Side chains at a nanobody interface with a surface-adhesin E family protein

The target is a surface-adhesin E family protein from Wielerella bovis, possibly a single domain of it. The site combines strands bearing aromatic and aliphatic side chains with largely polar loops and a short stretch of helix.

Target sequence: MKSTLTLIATALLLSACGSTHSPVAAKGSWTSVGKIQNGEIEVAYDTGSIVRQSQIVRLTDRKVVLDPQKTRFTQTPPYKAAITDWEFDCSKRTNRPLNTRFYDKNGTLLAQHGYTRSQVASQTITPNTPSFALFNIACKK

Starting nanobody: QLQLVESGGGLVQAGGSMRLSCAASRNISNYAMGWHRQAPGKQRELVAKIYRTRTEYADSVKGRFTISRDNTKNTVYLQMNSLKVEDTAVYYCAAILEEVFQPFWGQGTQVTVSS

All structures and binding outcomes described here come from computation, and none has been measured. Residues are numbered sequentially along each chain, not by an antibody scheme, and belong to the binder unless marked as the target's.

The starting design, our initial lead, engages mainly through CDR3. V100 rests on target W86 and P97, while F101 lies against target I36, Q37, I41 and K63. CDR2 meets the target loop from R72 to Q75. Each step modifies the current lead and is compared with it.

Step 1 makes Y51E in CDR2 and I96Q in CDR3, and the variant ranks worse. In the lead, Y51 lies against target Q75 and I96 grazes the same residue. The variant cannot be placed reliably, so its contacts are unknown. Losing nonpolar surface beside this loop is a plausible cost.

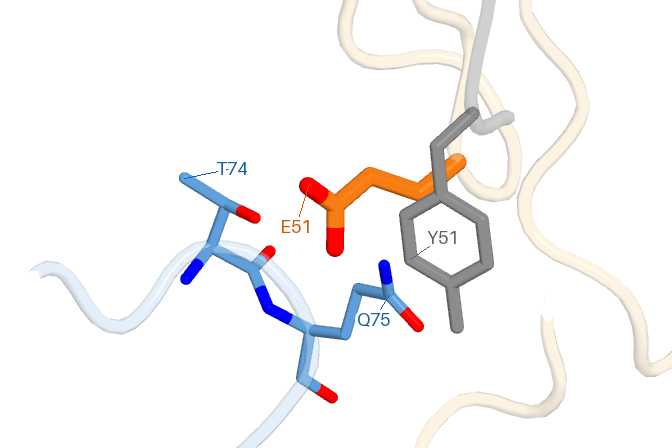
Y51E near target T74 and Q75, with the old side chain gray, the new one orange and target residues blue. Dashes in these pictures mark polar contacts in a single prediction; the text goes by what most predictions agree on, which may be fewer bonds.

Step 2, E98Q with V100Q in CDR3, is predicted to bind more weakly. E98 normally rests on target Q75 and hydrogen-bonds to it through its backbone, while V100 covers target W86 and P97. No dependable pose emerges. A polar amide may suit those rings poorly, but removing the charge at position 98 could also matter.

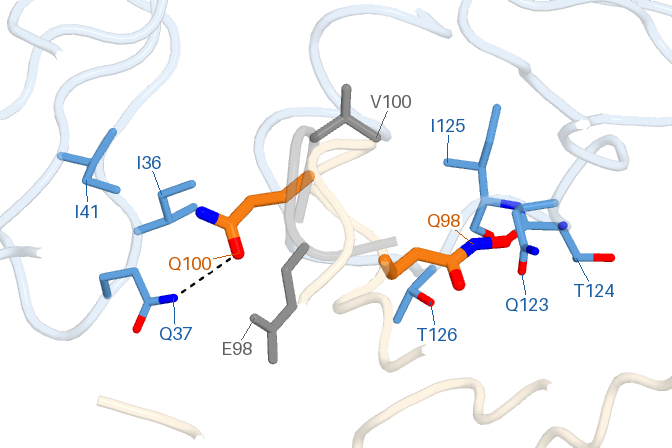
V100Q and E98Q, shown with target I36, Q37, I41 and Q123 to T126.

Step 3 pairs Y31F in CDR1 with F101T in CDR3 and ranks worse. Y31 only skims the target at this stage, whereas F101 covers the patch around target I36 and I41. Threonine is probably too small to replace that ring, although the variant's placement is too uncertain to confirm it.

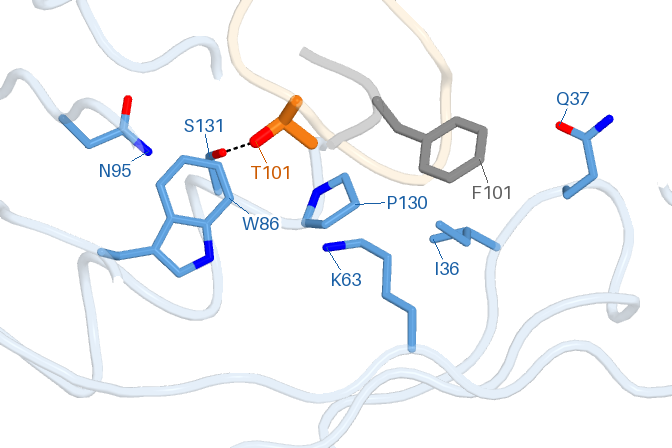
F101T, shown with target I36, Q37, K63 and W86.

Step 4 introduces N30L in CDR1 and E99P in CDR3, and the design is predicted to bind more tightly. Leucine turns a glancing contact with target Q119 into real packing. Proline gives up hydrogen bonds to target H113 and Y115 and packing against target T76, F102 and Y115, and merely brushes target K63. The contacts point toward leucine as the benefit, but the pair does not isolate it. Both substitutions carry forward.

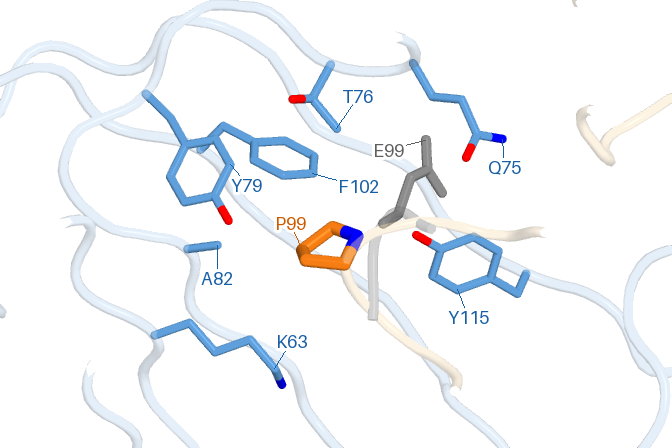
E99P among target K63, T76, F102 and Y115.

Step 5 combines K49Q in CDR2 with P99E and ranks better. Position 49 only grazes target T74 with either side chain. The restored glutamate lies against target T76 and F102 and hydrogen-bonds to target H113 and Y115, both suitable donors for a carboxylate. E98 also gains contacts with target F73 and T74. This polar network may explain the gain, and the variant becomes the current lead.

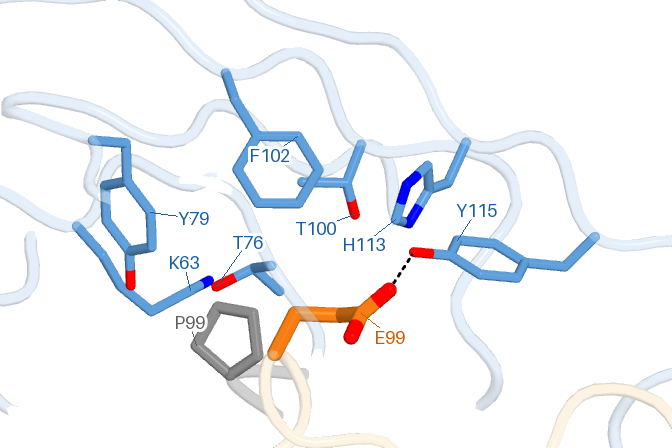
P99E among target T76, F102, H113 and Y115.

Step 6 makes Y51F and the CDR3 substitution Q102Y, and predicted binding is far weaker. F51 still rests on target Q75. In the lead, Q102 hydrogen-bonds with target Q123, T124 and T126. Tyrosine instead reaches toward target W86, N95 and P97, making hydrogen bonds of its own. The pose shifts, and Y31, A32 and E98 each lose a contact. The larger ring may gain local contacts at the expense of the overall fit.

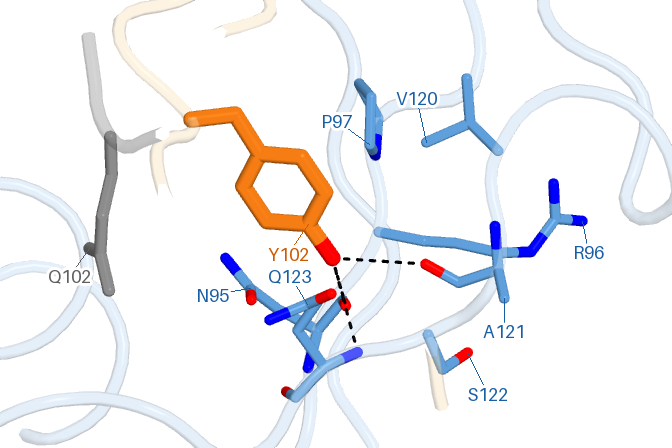
Q102Y, shown with target N95, P97, V120, A121 and Q123.

Step 7, Y31W with F104T in CDR3, ranks far worse. In the current lead, Y31 sits on target V120 and hydrogen-bonds to the backbone of target A121, while F104 leans on target Q123. The variant has no trustworthy pose. Tryptophan lacks the tyrosine hydroxyl and threonine lacks the broad ring, so either could undermine the hold on this loop.

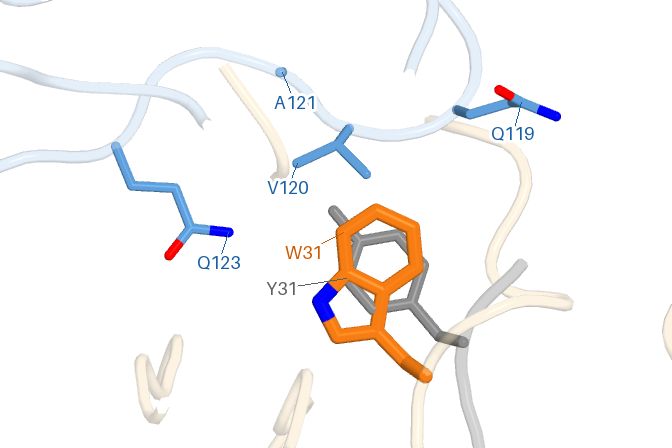
Y31W beside target Q119, V120, A121 and Q123.

Step 8 tries N27Q in CDR1 with E99H, and the ranking is essentially unchanged. N27 scarcely reaches target S118 and Q119, but the longer Q27 packs against both and bonds to the backbone of the serine. H99 keeps the hydrogen bond to target Y115, loses that to target H113 and adds contact with target T100. Gains and losses may cancel, and neither substitution is kept.

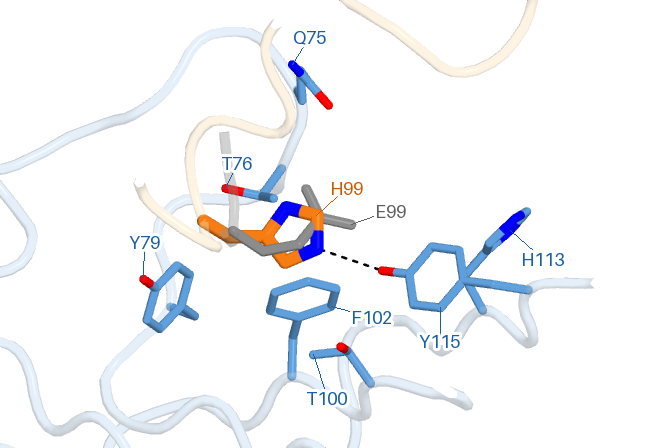
E99H among target T76, T100, F102, H113 and Y115.

Step 9 brings E56Y in CDR2 together with F104Y and is predicted to bind more weakly. E56 lies just within reach of the oppositely charged target R72, whereas Y56 finds no stable partner. Y104 still leans on target Q123, but Y31 and E98 each lose a hydrogen bond. Lost charge attraction is one possible cause.

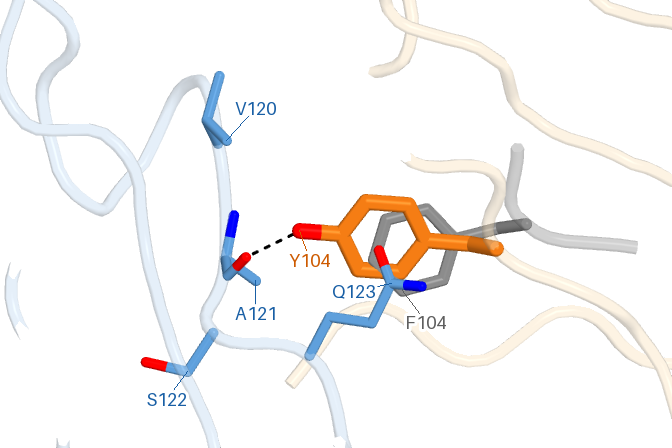
F104Y beside the target loop from V120 to Q123.

Step 10 makes R26S in CDR1 and Y51V, and the result ranks worse. R26 bonds to the backbone of target R117 and lies against target A121, while the short serine only grazes the alanine. V51 maintains contact with target Q75. Y31 and Q102 also lose bonds to target A121 and Q123, respectively, suggesting that this whole edge loosens despite a few new contacts.

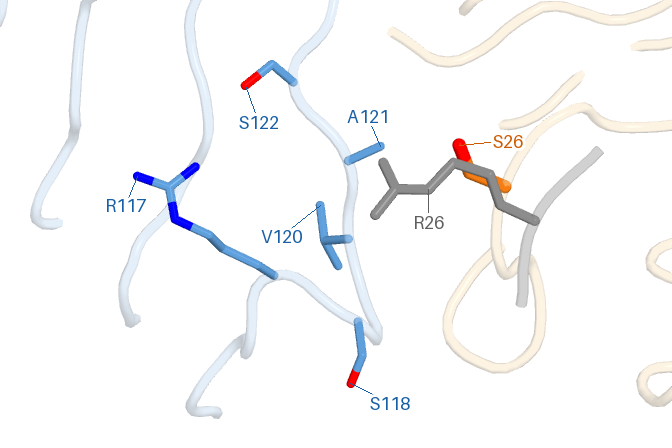
R26S near target R117, S118 and A121.

Step 11 pairs L30N with Q102Y and ranks far worse. It replaces the leucine resting on target Q119 and the glutamine bonded around target Q123, and no reliable pose results. Both variants containing Q102Y fall sharply, which casts suspicion on the tyrosine, although neither tests it alone.

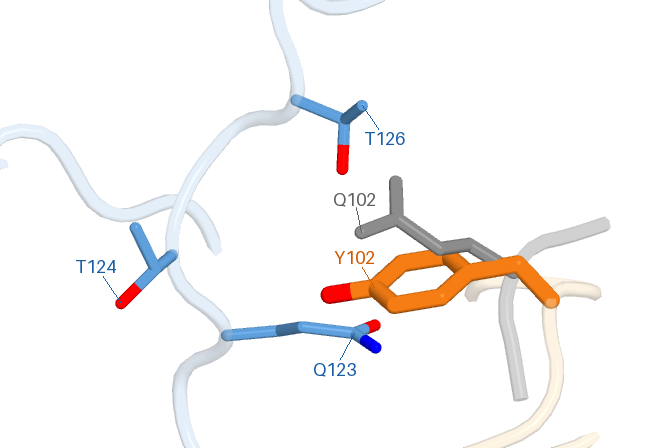
Q102Y near target Q123, T124 and T126, with the variant laid onto the earlier design's pose.

Step 12, L30H with Q49L, is predicted to bind far more weakly. H30 still meets target Q119, and L49 grazes target T74 as glutamine does, so the local contacts do not explain the drop. The cost may be indirect, since E98 loses a hydrogen bond to target T74 and Q102 loses its hold on target Q123.

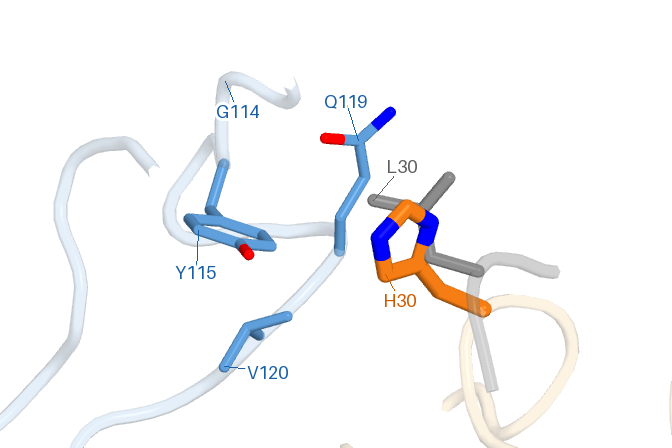
L30H near target Y115, Q119 and V120.

Step 13 places R26Y and L30P in CDR1, and the design ranks worse. Y26 preserves the bond to the backbone of target R117 and packs more broadly than arginine, while P30 meets target V120 instead of Q119. The contacts offer no clear explanation, though proline may constrain the loop unfavorably.

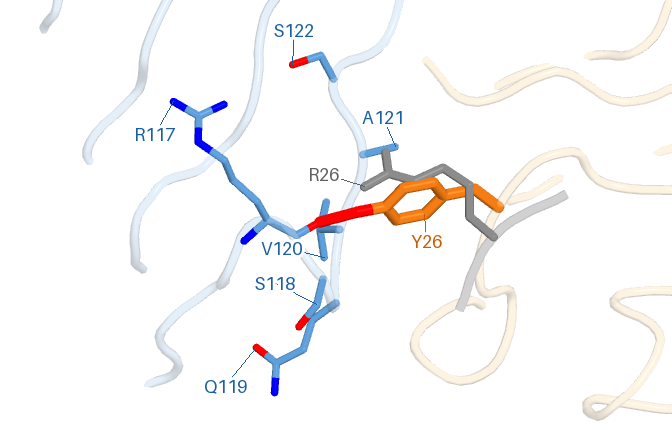
R26Y beside target R117, S118, V120 and A121.

Step 14 introduces Q49K and the CDR3 substitution P103Y, and predicted binding is tighter. Where Q49 only brushes target T74, lysine hydrogen-bonds to it, despite the nearby positive charge of target R72. P103 hardly reaches target Q123, but Y103 bonds to it through its backbone. Replacing proline frees a backbone NH, which may matter more than the ring. V100 gains contact with target Y115, although E98 and E99 lose contacts with target T76. Neither substitution can take sole credit, and both enter the current lead.

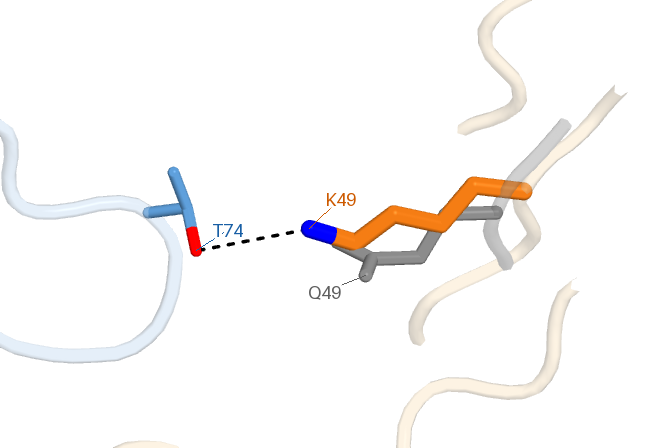
Q49K beside target T74.

Step 15 makes Y51P and I96W, and the variant ranks far worse. Target Q75 loses both the packing of Y51 and the backbone hydrogen bond from I96, and the replacements make only glancing contact. K49 and E99 lose hydrogen bonds too. Proline may distort CDR2, or the bulky tryptophan may displace CDR3.

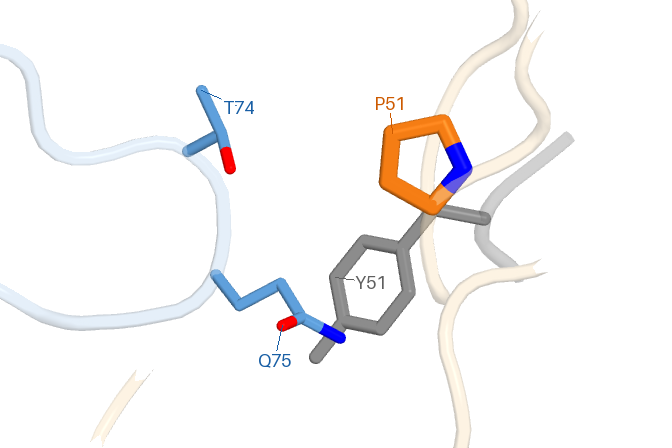
Y51P beside target T74 and Q75.

Step 16, Y51N with Q102A, is predicted to bind more weakly. N51 still meets target Q75. Alanine cannot supply the glutamine's hydrogen bond to the backbone of target A121, and it scarcely reaches target Q123. Bonds from Q1, K49 and I96 also disappear, suggesting that the smaller side chains support the wider interface less well.

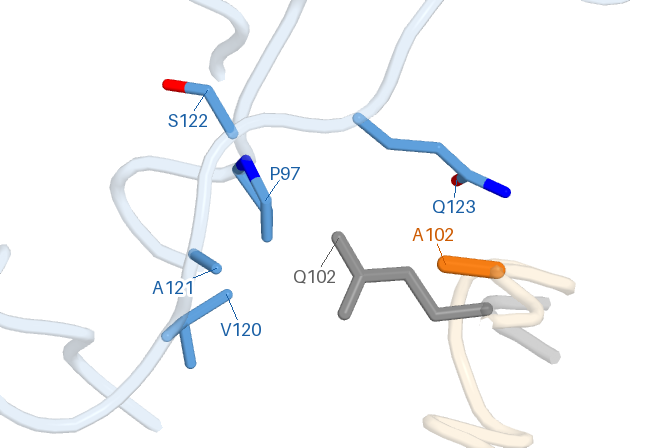
Q102A near target P97, A121 and Q123.

The best design overall comes from step 14. It ranks far better than the start, and its predicted interface is moderately confident. Because positions 49 and 99 return to their original residues, it differs from the start only by N30L and P103Y.

Final nanobody: QLQLVESGGGLVQAGGSMRLSCAASRNISLYAMGWHRQAPGKQRELVAKIYRTRTEYADSVKGRFTISRDNTKNTVYLQMNSLKVEDTAVYYCAAILEEVFQYFWGQGTQVTVSS

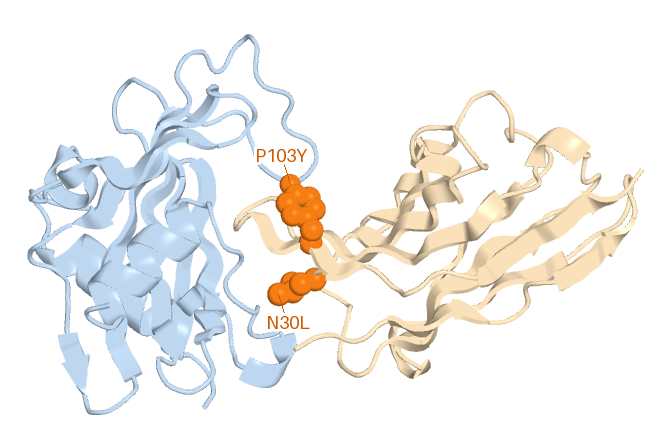
The whole final complex, with the target pale blue, the binder pale orange and side chains that differ from the start as orange spheres.

Against this target, the predictions favor a CDR3 that combines nonpolar packing with hydrogen bonds. V100 covers target W86, P97 and Y115, F101 covers target I36 and I41, and L97 meets target V120. E98 bonds along target T74 to T76, and E99 reaches target H113 and Y115, though position 99 appears more tolerant of change. Along target Q119 to Q123, the favored set is a long arginine at 26, leucine at 30, tyrosine at 31, glutamine at 102, a backbone free to hydrogen-bond at 103 and phenylalanine at 104. In CDR2, Y51 rests on target Q75 and E56 forms a salt bridge with target R72.

The predictions disfavor variants with polar replacements at 100 or 101, tyrosine or alanine at 102, tryptophan at 31 or 96, or a replacement for Y51. Since the substitutions come in pairs, each of these preferences is an inference. Across the series, extra contacts at one position do not ensure tighter predicted binding, so judge each side chain by what happens to the whole interface.